Substitutions in a minibinder against a Sphingomonas N-acetyltransferase

The target is UDP-4-amino-4,6-dideoxy-N-acetyl-beta-L-altrosamine N-acetyltransferase from Sphingomonas.

Target sequence: MREEDRARVLLWRNAPEVRRYMYDQDEIGLDQHRRWFAAVEADAKRHALIAETLAGPIGFVNIAELHPGVASWGFYVVPGSPQGTGALLGDAALRHAFDVLRLHKLCGEALACNERSVRFHARLGFRDEGTLRAHRLVDGVYRDVRCFGLLAEEWRARQ

Starting binder: MKMYAAAIDYNLPPEEVEKIVKRYIEEAEKLGKKQRVIIGSYNPKFNPEAREVALKLLKEWEERQ

All structures and outcomes here are computer predictions, not laboratory measurements.

1. Binder Ile39 nestles among target Leu49, Ala51, Val61, Ala92, Ala93 and His96, while binder Lys59 rests on target Leu54. What does p.Ile39Lys/p.Lys59Val do? Result: The predicted effect is negative, so the starting binder remains the working design. The mutant cannot be placed reliably. Burying a charge in a largely nonpolar pocket is the likely cost, though the substitutions are not tested separately.

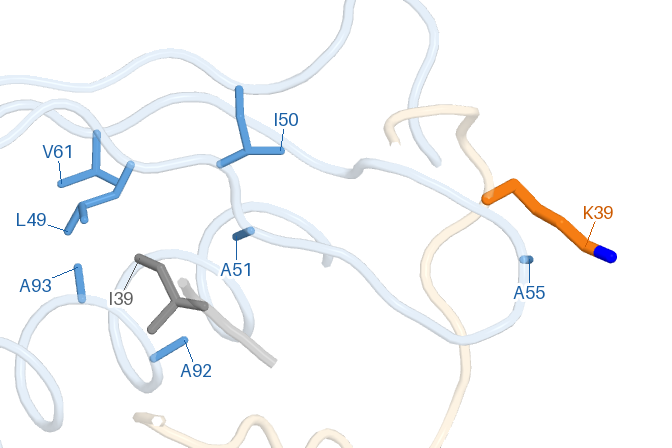
p.Ile39Lys overlaid on the earlier pose near target Leu49, Val61 and Ala92, with the old side chain gray, the new orange and target residues blue. Throughout, dashed lines are the polar contacts of just the one model drawn; the text follows the consensus of the predictions, so the two can differ.

2. Binder Ile8 has no consistent target contact, and binder Gly40 forms a backbone hydrogen bond with target Ile50. How does p.Ile8Val/p.Gly40Tyr fare? Result: It comes out ahead in the prediction and becomes the working design. Tyr40 keeps the bond and lies against target Ile50 and Glu52. Val8 finds no steady partner, and binder Tyr4 loses its hydrogen bond to target Arg95. The added packing may help, but either substitution could be responsible.

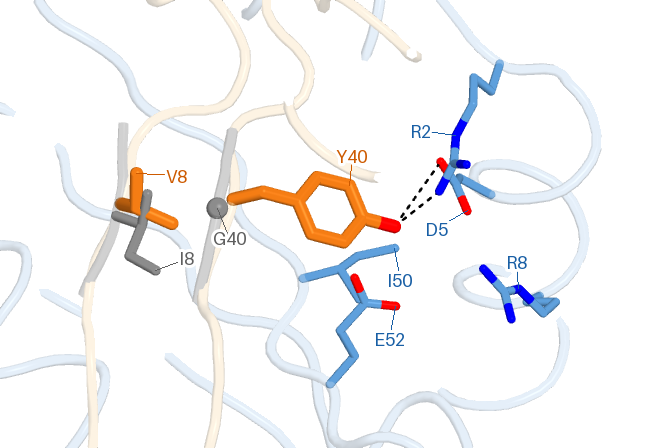
p.Ile8Val/p.Gly40Tyr, with target Ile50 and Glu52.

3. Ala6, in the binder's first strand, only grazes target Arg95. What follows from p.Ala6Leu? Result: The predicted effect is neutral, and Ala6 stays. Leucine merely brushes target Ala92 and Arg95, suggesting that this side chain contributes little.

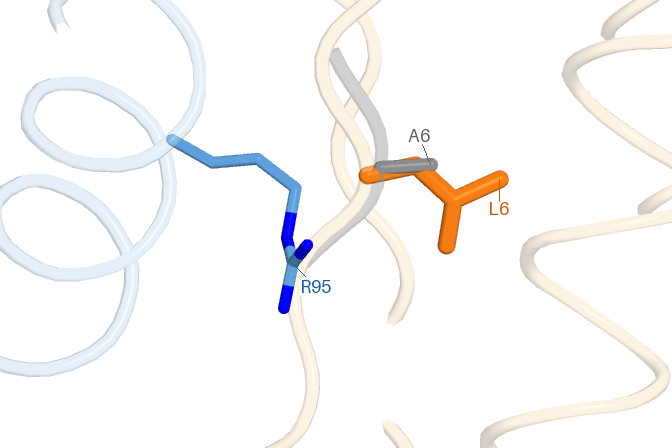
p.Ala6Leu beside target Arg95.

4. Binder Ala7 sits against target Arg95 and His96, and binder Ile38 pairs its backbone with target Glu52. What is expected of p.Ala7Tyr/p.Ile38Asp? Result: It is expected to reduce affinity greatly and is dropped. No dependable pose emerges. Tyrosine may crowd the target helix, and aspartate, a poor strand former, may also repel target Glu52.

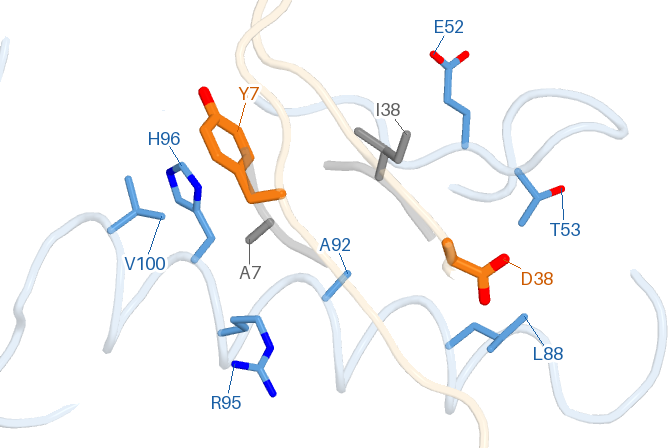
p.Ala7Tyr/p.Ile38Asp, with target Glu52, Arg95 and His96.

5. Arg51, in the binder's second helix, forms a salt bridge with target Glu52. How does p.Arg51Asn compare? Result: It comes out far behind in the prediction, so Arg51 stays. The binding arrangement becomes uncertain, plausibly because short, neutral asparagine cannot replace the charge pair.

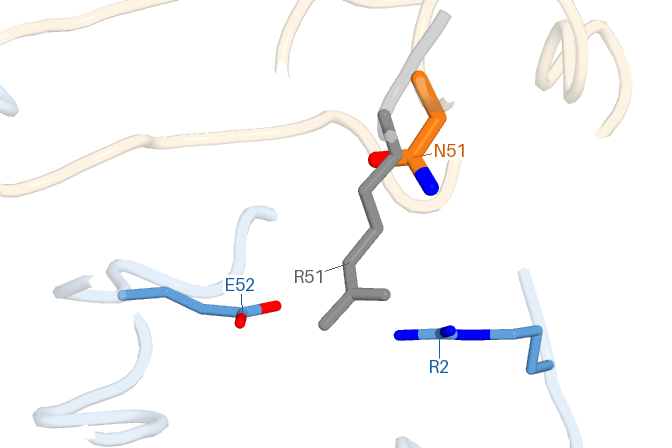
p.Arg51Asn near target Arg2 and Glu52.

6. Binder Tyr24 leans from the first helix onto target Arg95, while binder Arg51 pairs with target Glu52. What does p.Tyr24Glu/p.Arg51Lys do? Result: The predicted effect is negative, and neither substitution is kept. Yet Lys51 preserves the salt bridge, Glu24 adds one to target Arg95, and binder Tyr4 regains its hydrogen bond. These contacts do not explain the loss; perhaps aromatic packing or arginine's broader charged group matters more.

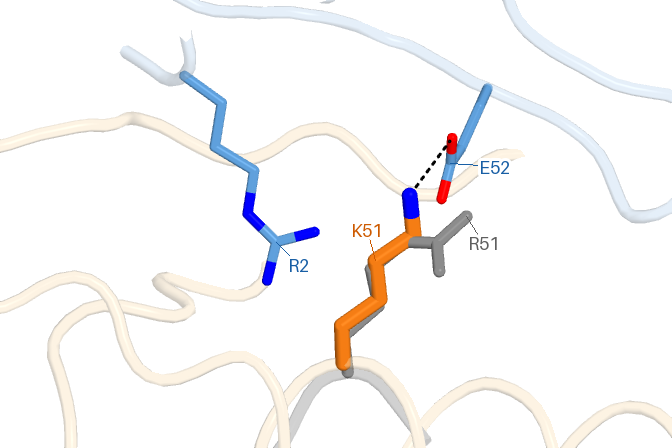
p.Arg51Lys near target Arg2 and Glu52.

7. Binder Arg36 skims target Glu52 and Thr53, while binder Tyr40 contacts target Ile50 and Glu52. Where does p.Arg36Asn/p.Tyr40Ile land? Result: It comes out about level in the prediction and is not adopted. Asn36 has no stable contact, Ile40 touches the target only lightly, and binder positions 38 and 40 lose their backbone bonds to it. The contacts leave this tolerance unexplained.

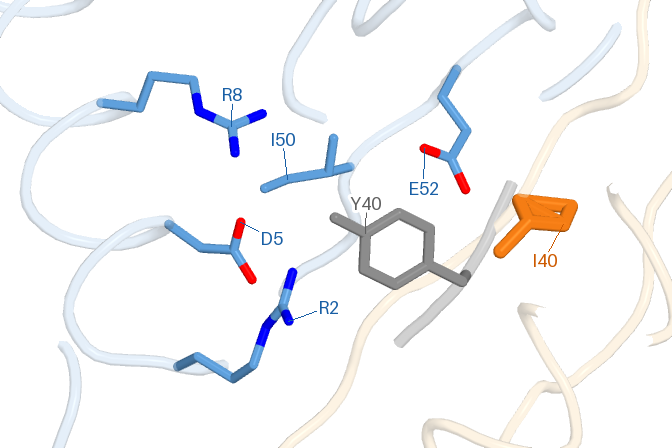
p.Tyr40Ile beside target Ile50 and Glu52.

8. Binder Arg51 pairs with target Glu52, and binder Leu55, a helical turn away, touches target Leu54. What happens with p.Arg51Pro/p.Leu55Lys? Result: The mutant is expected to reduce affinity and is set aside. Its placement is unreliable. Proline removes the bridging charge and may distort the helix, while lysine may suit the nonpolar contact less well.

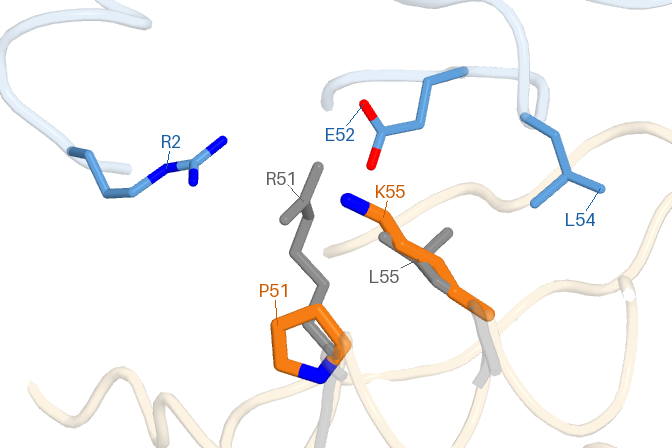
p.Arg51Pro/p.Leu55Lys, with target Arg2, Glu52 and Leu54.

9. Binder Tyr40 lies against target Ile50 and Glu52, and binder loop residue Pro44 against target Glu41. How does p.Tyr40Gly/p.Pro44Ser fare? Result: The predicted effect is positive, and both substitutions enter the working design. Gly40 retains the backbone bond to target Ile50, while Ser44 has no steady partner. Binder Val8 gains a backbone hydrogen bond to target His96, and binder Ile38 and Leu55 settle against target Glu52. The ring at position 40 thus appears dispensable, though neither change can be credited alone.

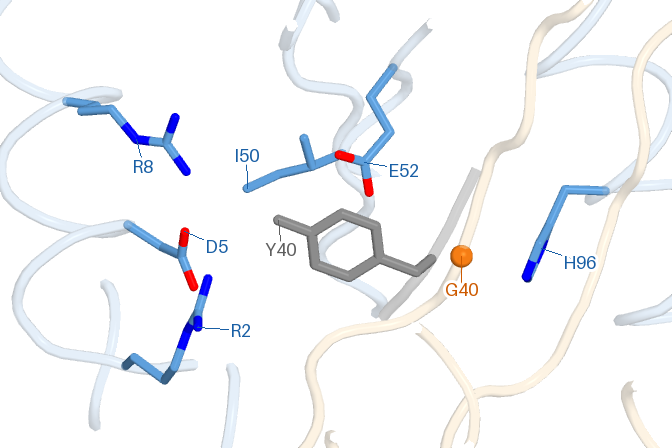
p.Tyr40Gly, with target Ile50, Glu52 and His96.

10. Binder Ala7 faces Arg95 and His96 on the target helix. What is the effect of p.Ala7Ile? Result: The mutant comes out behind in the prediction, and alanine stays. Ile7 meets target Ala92 and His96, but the binder shifts, losing the backbone bonds of its Val8 and Ile38 and the packing of its Tyr24. There seems to be little room for extra bulk here.

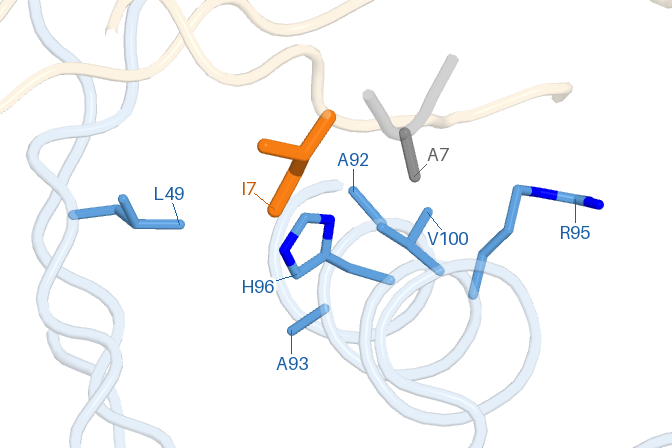
p.Ala7Ile among target Ala92, Arg95 and His96.

11. Binder Tyr4 rests on target Arg95, and the backbone of binder Val8 bonds to target His96. What does p.Tyr4Ile/p.Val8Ile bring? Result: The predicted effect is strongly negative, and the pair is discarded. Ile4 loses steady contact and Ile8 only grazes target His96, although binder Glu27 gains a salt bridge to target Arg95. Since the starting binder accommodates Ile8, losing tyrosine is the likelier cause.

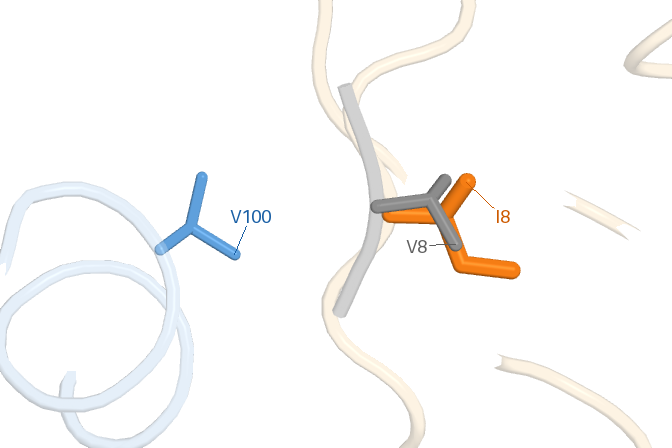
p.Val8Ile near target Val100.

12. Binder loop residue Tyr42 touches target Met1, Asp5 and Ile50 and hydrogen-bonds to target Ala48 and Glu52; binder Phe46 brushes target Arg2. How does p.Tyr42Arg/p.Phe46Met compare? Result: It is expected to enhance affinity and is carried forward. Arg42 forms salt bridges with target Asp5 and Glu52 and backbone bonds with target Met1 and Ala48. Met46 makes no lasting contact, while binder Ser44 now hydrogen-bonds to target Glu41. Pairing with the acidic residues probably outweighs repulsion from nearby target Arg8, though Arg42 is not tested alone.

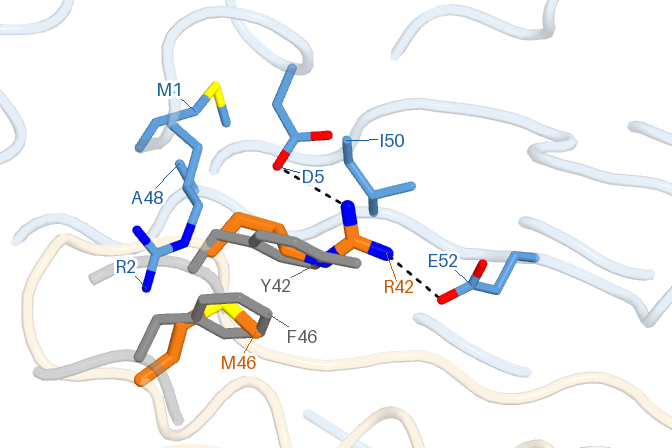
p.Tyr42Arg/p.Phe46Met, with target Met1, Asp5, Ala48 and Glu52.

13. Arg36, in the binder's second strand, lightly touches target Glu52, Thr53 and Leu54. What follows from p.Arg36Met? Result: The mutant comes out ahead in the prediction and becomes the working design. Methionine itself makes only glancing contact, so the benefit may be indirect: binder Met3 and Ala5 gain packing against target Thr53 and Asp91, respectively, and binder Tyr4 again hydrogen-bonds to target Arg95.

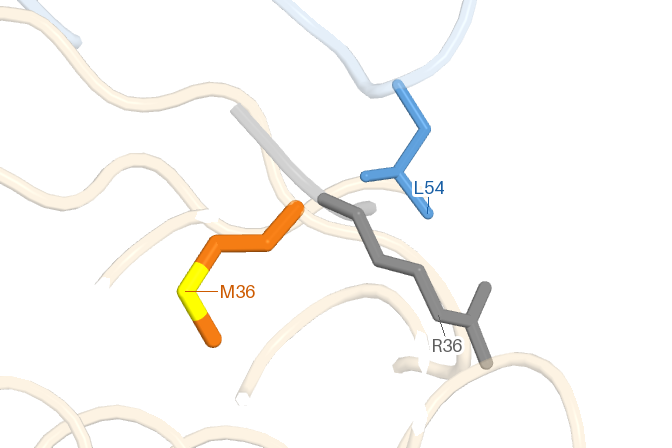
p.Arg36Met near target Leu54.

14. Glu62, late in the binder's second helix, lies against target Leu54. What does p.Glu62Leu do? Result: Predicted affinity is essentially unchanged, so Glu62 stays. Leu62 keeps the contact and binder Leu58 joins it, suggesting that more nonpolar surface here adds little.

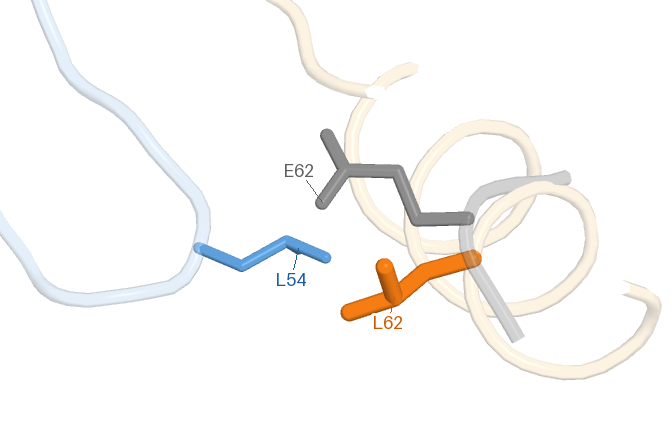
p.Glu62Leu beside target Leu54.

15. Binder Ala7 contacts target Arg95 and His96, while binder Asn43 skims target Met1 and Glu41. Where does p.Ala7Phe/p.Asn43Arg land? Result: It falls far behind in the prediction and is dropped. Phe7 meets target Ala92 and Arg95, and Arg43 makes only faint contacts. Binder Ala5 loses its packing against target Asp91, as does binder Tyr24 against target Arg95. Crowding would fit every larger residue tried at position 7, though only isoleucine is tested alone.

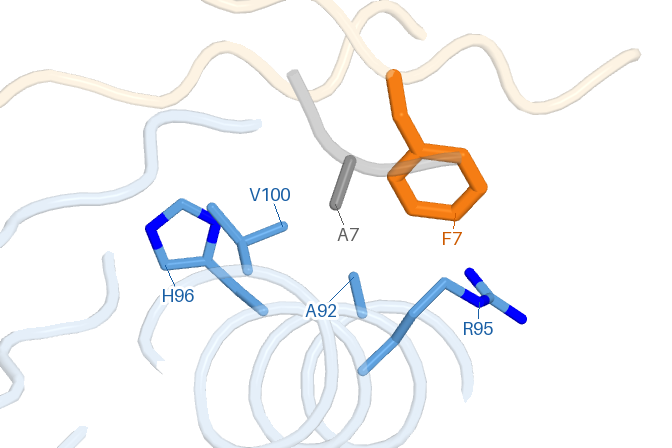
p.Ala7Phe among target Ala92, Arg95 and His96.

16. Binder Ile39 occupies the pocket between the target's sheet and helix, reaching target Val61. What is expected of p.Ile39Val? Result: It is expected to reduce affinity, so isoleucine stays. Valine still touches target Leu49, Ala51, Ala92 and His96 but no longer reaches Val61 or Ala93. Being one carbon smaller, it probably underfills the pocket.

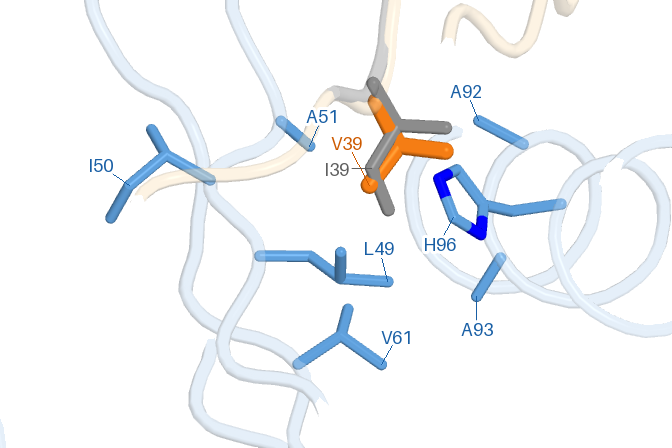
p.Ile39Val among target Leu49, Ala51, Val61 and Ala93.

17. Binder Asp9 grazes target Val100, and binder Ser44 hydrogen-bonds to target Glu41. How does p.Asp9Glu/p.Ser44Leu fare? Result: The predicted effect is neutral, and the working design stands. Glu9 remains peripheral. Leu44 keeps the backbone bond and trades the side-chain bond for packing against target Arg2 and Glu41, possibly an even exchange.

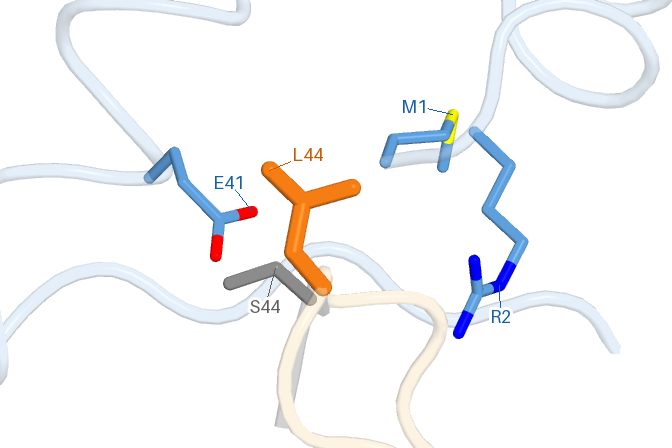
p.Ser44Leu near target Met1, Arg2 and Glu41.

The best design overall is mutant 13, which carries p.Ile8Val/p.Arg36Met/p.Tyr42Arg/p.Pro44Ser/p.Phe46Met and comes out far ahead of the starting binder in the prediction.

Final binder: MKMYAAAVDYNLPPEEVEKIVKRYIEEAEKLGKKQMVIIGSRNSKMNPEAREVALKLLKEWEERQ

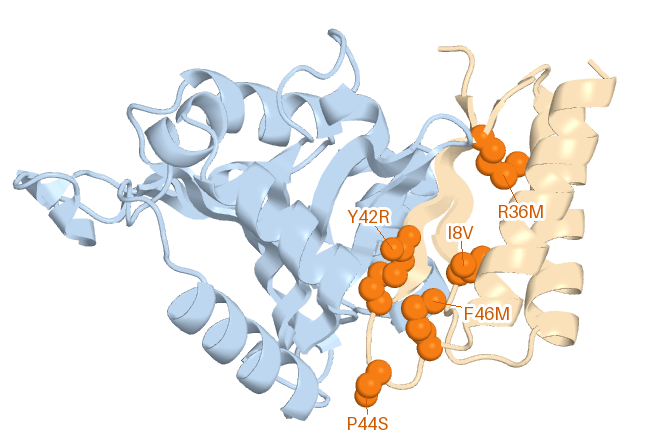
The final complex, with the target pale blue, the binder pale orange and side chains that differ from the start as orange spheres.

The predictions favor a binder strand whose backbone at positions 38 and 40 pairs with target Glu52 and Ile50, with binder Ile39 filling the adjacent nonpolar pocket. Along the target helix, they favor a small alanine at binder position 7 and tyrosines at 4 and 24 beside target Arg95. Arginines at binder positions 42 and 51 complement target Glu52, with Arg42 also reaching target Asp5, and methionine is preferred to arginine at binder position 36.

On the binder, the predictions argue against bulk at 7, a smaller or charged residue at 39, and replacing Arg51, while positions 6 and 62 tolerate leucine without gain. The preferences at 7, 36, 39 and 51 are the firmest, because single substitutions support them; those at 4, 24 and 42 are inferred from paired changes.